Mutations in a minibinder against a Streptomyces DUF1918 protein

The target was a DUF1918 domain-containing protein from Streptomyces.

Target sequence: MAFRIGDIVVDARTGKIGQLMGREGPDVQLRPVRGGLEWDCPREAIRAPEPTELLARPAGPPAPRCAVCASIKDQRREAEAQGDVQRMSDAAARMGVHQRQAHAHM

Starting binder sequence: MKKEEVLENIKEMGSLIDKVENQSALVDFLSEIFFLILVFFKPSKESKKELKNIVDYLDSDEFQYQAGKMDLKELKKKYKKKFEKYFKEIQ

This is the structural model for those sequences.
């Protein structure tokens, strides 16, 4: 009814707080406010949060990750900041090659 | 790059999702796949907003911190379903 993408809502079935990120047929996609996998919630089961439900703890520091992946993502972010569509495409293609070579079991 | 080449690259990358063996690497890969869809193809207004939110979340410190703790199979299942949804729209 009155909920929009980005709203903080509660899955009334479980009491779990999430951010409304999208719709999939009869369900909405809710994002955990503290990180984690999104889950599907029937549209009729969402409700506005109570004030006490809005307490959040900060996320921890990012976990270490593959340096090459991180470098490629930095290249894409730089290209995006400059509006350089060709370099955005190049970075994404490079990520595909890297994932196949370094992280995929074929 | 021609849109046809970008579309083929997206298709090839999507086929690798199930084969990636590291949660953090998979998250970085997924964000680039959805970014490519968002930028090079003009999905519906609603899908565009959803894709932006997907990319931002996958790139967020909150998600990255949690990635290594996630069940790899469930991560793949969730995001392969999302990939199929948006890839179908841009074909």
């Amino acid at each position: 009814m009155a909920f929009r993408i980005g709203d903080i809502v509660v899955d009334a079935r479980t009491g779990k707080i999430g951010q409304l990120m999208g719709r999939e047929g009869p369900d909405v996609q809710l994002r955990p406010v503290r990180g984690g996998l999104e889950w599907d919630c029937p549209r009729e089961a969402i409700r506005a949060p109570e004030p006490t439900e809005l307490l959040a703890r900060p996320a921890g520091p990012p976990a270490p990750r593959c340096a090459v992946c991180a470098s490629i993502k930095d290249q894409r972010r730089e290209a995006e900041a400059q509006g350089d569509v060709q370099r955005m495409s190049d970075a994404a293609a490079r990520m595909g090659v890297h994932q196949r070579q370094a992280h995929a079991h074929m | 790059m021609k849109k046809e080449e970008v579309l083929e690259n997206i298709k090839e990358m999507g086929s690798l999702i199930d084969k990636v063996e590291n949660q953090s690497a998979l998250v970085d890969f997924l964000s680039e796949i959805f970014f490519l869809i968002l930028v090079f193809f003009k999905p519906s207004k609603e899908s565009k907003k959803e894709l932006k939110n997907i990319v931002d979340y996958l790139d967020s410190d909150e998600f990255q911190y949690q990635a290594g703790k996630m069940d790899l199979k469930e991560l793949k299942k969730k995001y392969k379903k999302k990939f199929e949804k948006y890839f179908k729209e841009i074909q």

All structures and binding outcomes described here were predicted by computation, and none was checked by experiment.

Round 1. The mutation V20→I left expected affinity about level with that of the starting design, which remained the baseline. V20, in a binder loop, only grazed target residues Q99, H103 and A104. Isoleucine, longer by one carbon, settled against all of them, but the closer fit brought no evident advantage.

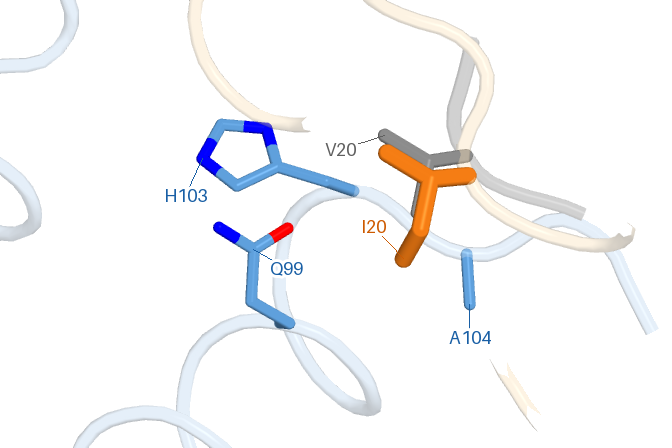
V20→I is shown beside target Q99, H103 and A104, with the old side chain in gray, the new one in orange and the target residues in blue. Here and below, any dashes link polar atoms that lie close in one sampled model; the description keeps to bonds found in a majority of the models.

Round 2. N9→L, in the binder's first helix, was expected to enhance affinity. The asparagine had made no lasting contact, whereas leucine rested against target A93. Binder M1 also reached target S89, while binder E32 lost its packing against target K73. A nonpolar side chain probably suited the alanine methyl group better than an amide, which is costly to remove from water. This variant became the baseline.

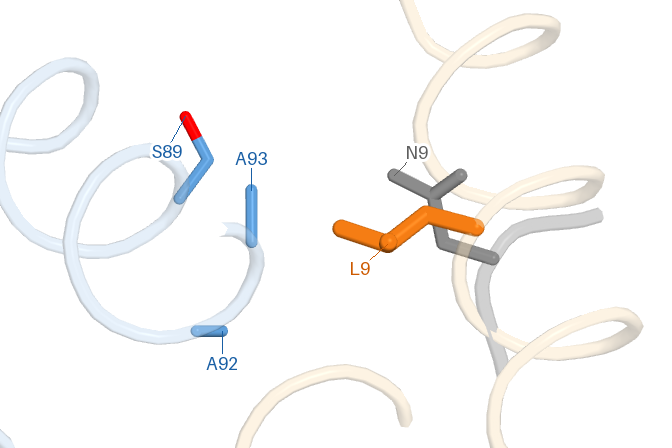
N9→L is shown with target residues S89, A92 and A93.

Round 3. With L75→I, in the fifth helix, the design was expected to bind about as well as the baseline. Both isomers merely brushed target L37, so moving the branch point did little for the fit. Small adjustments elsewhere, including contacts from binder D61 and Y65 to target P62 and G60, respectively, made no net difference. Leucine was retained.

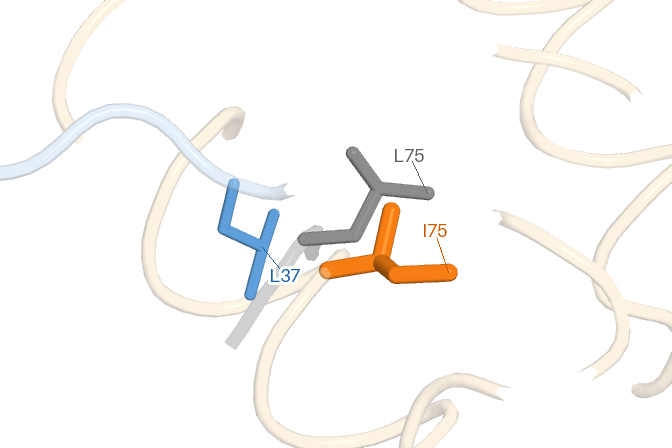
L75→I is shown next to target L37.

Round 4. The calculation was indifferent to K78→R, also in the fifth helix. Arginine reproduced both the lysine's salt bridge with target D40 and its packing against target L37 and E38. Either residue offers a positive charge on a long, flexible stalk, which apparently sufficed beside these acidic groups. The baseline kept K78.

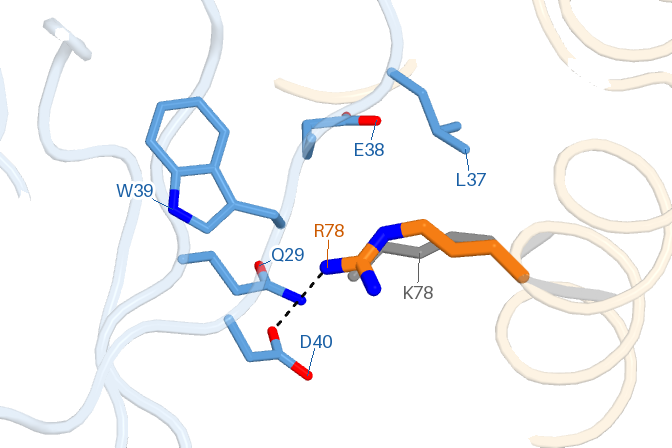
K78→R is shown among target Q29, L37, E38, W39 and D40.

Round 5. V20→H was expected to make a much weaker binder. Where valine had made only glancing contact, histidine formed a hydrogen bond with target Q99 and lay against target H103. However, the neighboring binder residue E21 lost its main-chain hydrogen bond to the backbone of H103, and binder L16 parted from target M106. Since isoleucine had been tolerated, the polar ring may have shifted the loop in a way that an aliphatic group did not. The mutation was discarded.

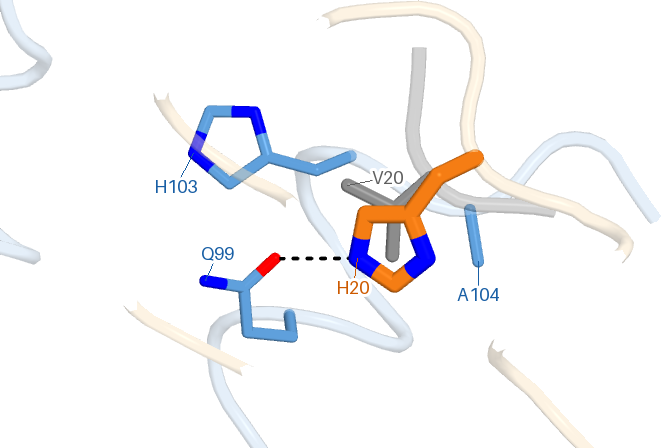
V20→H is shown with target Q99, H103 and A104.

Round 6. A25→T, in the second helix, was disfavored by the calculation. The alanine had sat against target H103 while its backbone formed a hydrogen bond with target Q99. Threonine preserved both interactions and also touched target C69, so the contacts alone did not explain the decline. Its branched side chain may have crowded the site, and threonine is generally less suited to a helix than alanine. A25 stayed.

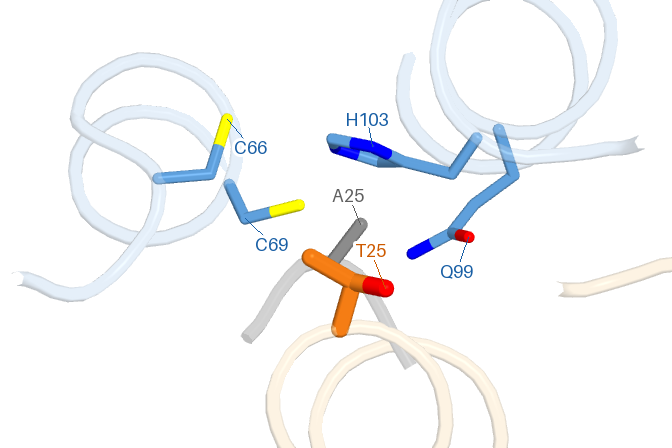
A25→T is shown near target C66, C69, Q99 and H103.

Round 7. One turn farther along that helix, F29→W was expected to reduce affinity. Phenylalanine had leaned on target Q99, and the larger indole reached target G96 and M106 as well. Although other contacts also appeared, the backbone hydrogen bond between binder K19 and target H105 was lost, as was the packing of binder D28 against target C69. Making room for the ring plausibly disturbed its surroundings, and the mutation was not kept.

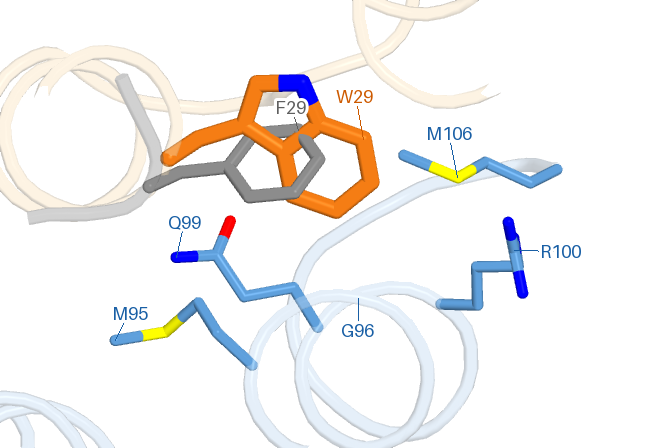
F29→W is shown with target M95, G96, Q99, R100 and M106.

Round 8. F29→Y was neither favored nor disfavored. Tyrosine met target Q99 as phenylalanine had, and its hydroxyl found no hydrogen-bonding partner on the target. Nearby, binder S31 exchanged a hydrogen bond to target K73 for one to target R76. The site seemed to accommodate a slightly longer side chain more readily than the broad indole, but the baseline did not change.

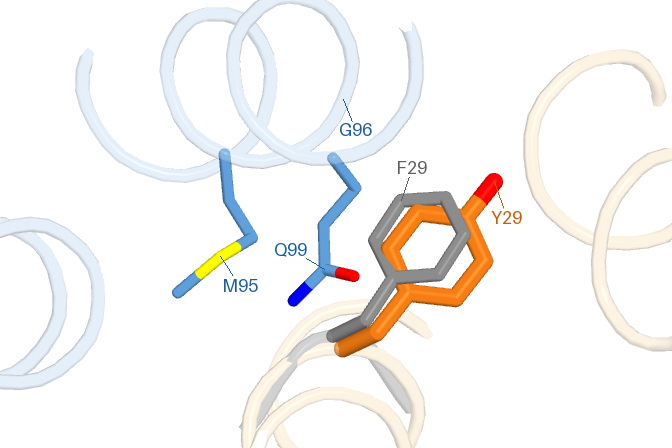
F29→Y is shown beside target M95, G96 and Q99.

Round 9. The loop mutation N22→S had no appreciable effect on predicted affinity. Neither asparagine nor serine held a persistent contact with the target, consistent with a position where one small polar residue could stand in for another. A new contact between binder N53 and target M21 did not tip the balance, and N22 remained.

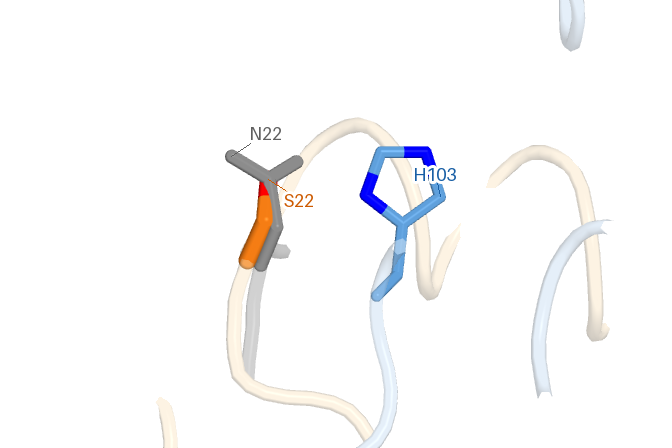
N22→S is shown with target H103.

Round 10. The variant carrying F40→L, in the second helix, was expected to be a weaker binder. The phenyl ring had spanned V85, M88 and S89 on a target helix, whereas leucine reached only V85. Binder M1 also lost its contact with S89. Hydrophobic character alone was apparently insufficient at a patch that the broad aromatic ring covered more fully. Phenylalanine was retained.

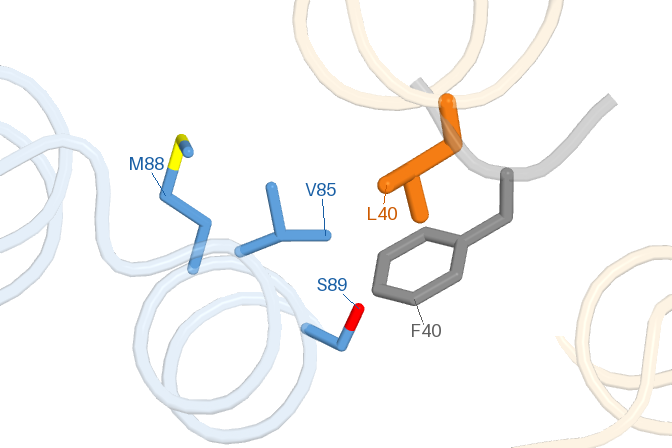
F40→L is shown alongside target V85, M88 and S89.

Round 11. A25→L was strongly disfavored. Alanine had fitted against target Q99 and H103, but the leucine variant could not be placed reliably on the target, so its contacts could not be assigned. Leucine forms helices readily, which made lack of room a likelier explanation than helix stability for the behavior of both threonine and leucine. The baseline was unchanged.

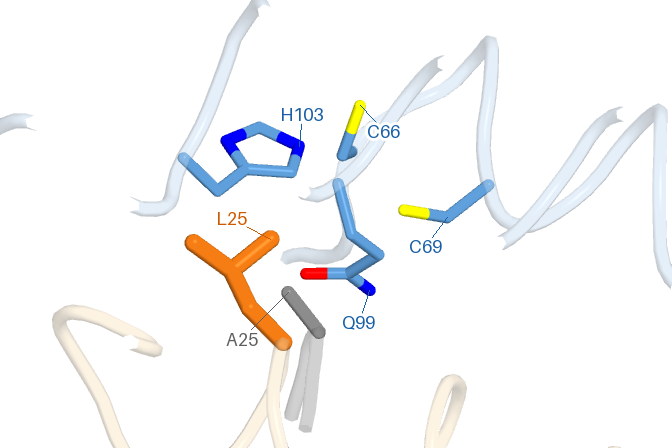
A25→L is shown with target C66, C69, Q99 and H103.

Round 12. At the same position, A25→H was expected to reduce affinity. Histidine kept the backbone hydrogen bond to target Q99 and the packing against target H103, and added a hydrogen bond to the latter. These interactions may have partly offset its bulk, since it fared less badly than leucine. Still, every replacement tried was larger than alanine and fell short of it, suggesting that the helices needed to approach closely here. Alanine was kept.

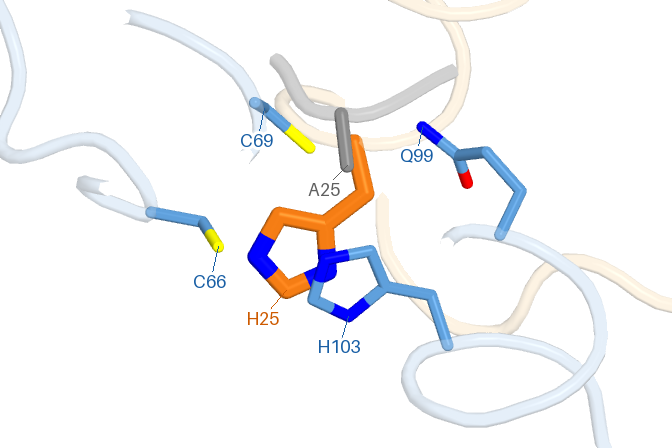
A25→H is shown amid target C66, C69, Q99 and H103.

Round 13. Expected binding was essentially unchanged by E62→Q, in the fourth helix. Glutamate had lain against target R34 without forming a salt bridge. Glutamine maintained that contact, extended it to target G35 and made a hydrogen bond to the backbone of target V33. An amide can donate a hydrogen bond where a carboxylate cannot, but such a bond may simply replace one to water. The mutation was not carried forward.

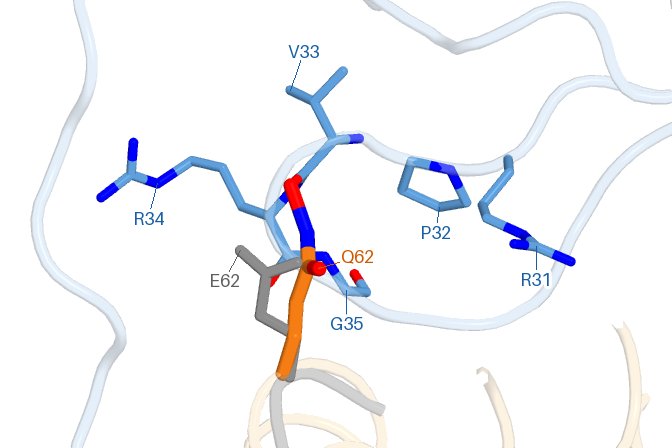
E62→Q is shown beside the target segment from R31 to G35.

Round 14. The calculation favored F29→H. Histidine, like phenylalanine, rested on target Q99, and the differences appeared elsewhere: binder M13 gained contact with target M95, and binder E21 packed against target H103 and A104. With tryptophan disfavored and tyrosine neutral, a reasonable inference was that the smaller ring let neighboring parts of the binder settle closer. The design with both N9→L and F29→H became the baseline.

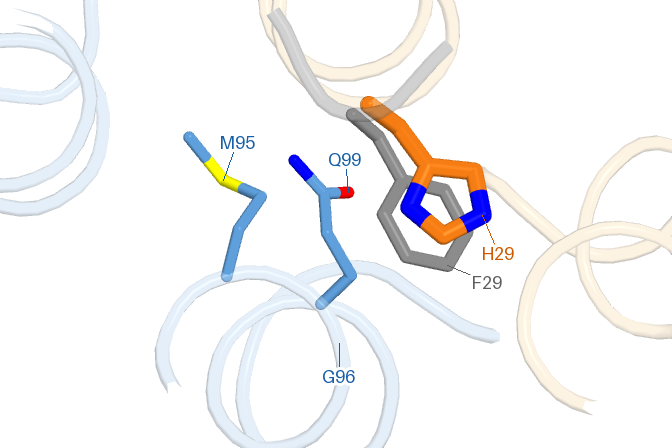
F29→H is shown with target M95, G96 and Q99.

Round 15. S24→Q, early in the second helix, gave a design expected to bind much like the new baseline. Serine had skimmed target P64 and R65, and the longer glutamine did the same while also grazing target A63. Its extra reach produced no firm interaction with this target loop, and serine stayed.

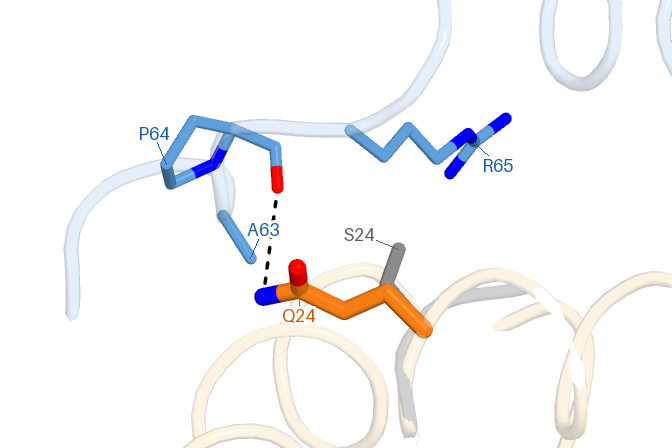
S24→Q is shown near target A63, P64 and R65.

Round 16. E32→K, in the middle of the second helix, was expected to reduce affinity sharply. Glutamate had formed a salt bridge with target R76 and packed against target R76, A92 and M95. With lysine, no dependable model of the complex emerged. Reversing the charge would have removed the salt bridge and set a cation near target K73 and R76, so repulsion was a likely cause. The mutation was rejected.

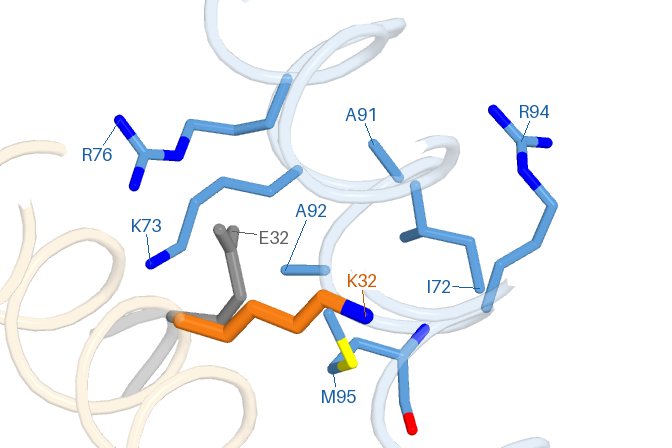
E32→K is overlaid on the baseline pose, with target residues including K73, R76, A92 and M95.

Round 17. K81→L, in the fifth helix, made little difference to expected affinity. The lysine had paired with target E24 in a salt bridge, while leucine found no stable partner. That ion pair evidently counted for little, perhaps because water competed effectively for both charges. The baseline retained K81.

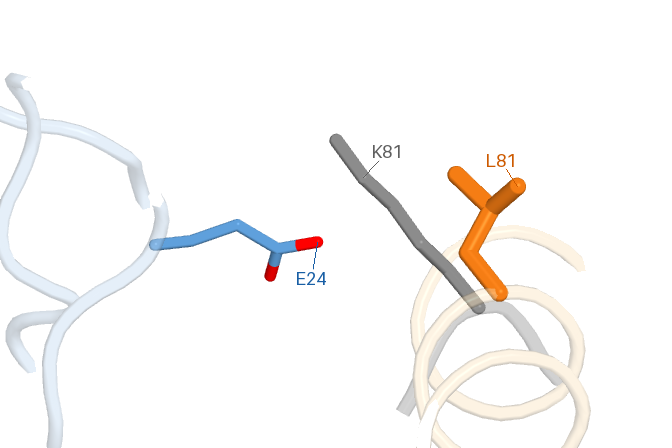
K81→L is shown next to target E24.

Round 18. For E46→N, in the third helix, the calculation showed no clear preference. The salt bridge from glutamate to target R23 disappeared, and the shorter, neutral asparagine did not engage the target. Binder M70 also lost contact with target L37. As at binder position 81, a salt bridge present in the model appeared dispensable. E46 was kept.

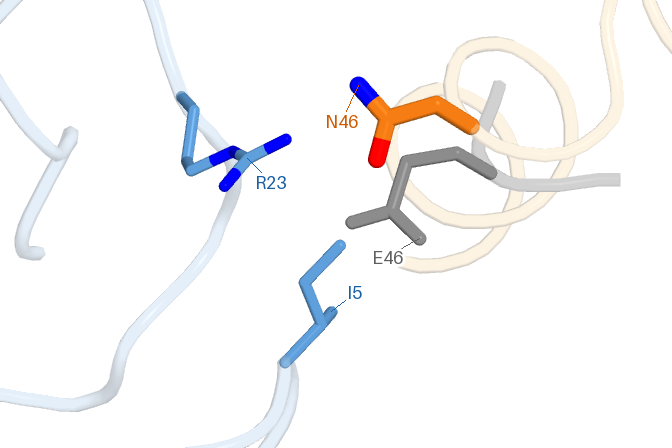
E46→N is shown with target I5 and R23.

The best design overall was the baseline from round 14, carrying N9→L and F29→H. It was expected to be a much stronger binder than the starting design, and its interface was predicted with confidence.

Final binder sequence: MKKEEVLELIKEMGSLIDKVENQSALVDHLSEIFFLILVFFKPSKESKKELKNIVDYLDSDEFQYQAGKMDLKELKKKYKKKFEKYFKEIQ

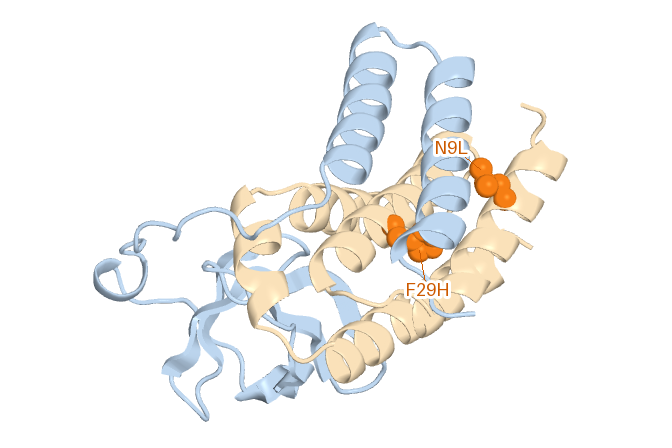
The whole final complex is shown with the target in pale blue, the binder in pale orange and the side chains introduced by N9→L and F29→H as orange spheres.

Taken together, the predictions favored a binder whose second helix fitted closely along the target's helical surface from C69 to H103. On that binder helix they preferred a small alanine at position 25, against target Q99 and H103, and a compact histidine ring at position 29. They also favored glutamate at position 32, paired with target R76, and a broad aromatic side chain at position 40, covering target V85, M88 and S89. Binder D28 and D59 supplied further negative charge to the basic patch of target R65, K73 and R76, although neither was tested by mutation.

Beside this helix, the calculation favored a nonpolar leucine at binder position 9, which lay over target A92 and A93 in the final model. Valine or isoleucine suited position 20, where the flanking binder residues K19 and E21 formed backbone hydrogen bonds with target H105 and H103. Binder positions 22, 24, 46, 62, 75, 78 and 81 each tolerated the one replacement tried, without benefit.

The predictions argued against enlarging A25, placing tryptophan at position 29 or histidine at position 20, reversing the charge of E32, and trimming F40 to leucine. Added contacts did not in themselves mean higher predicted affinity. The favored designs combined nonpolar coverage and complementary charge with side chains compact enough to leave the backbone hydrogen bonds intact.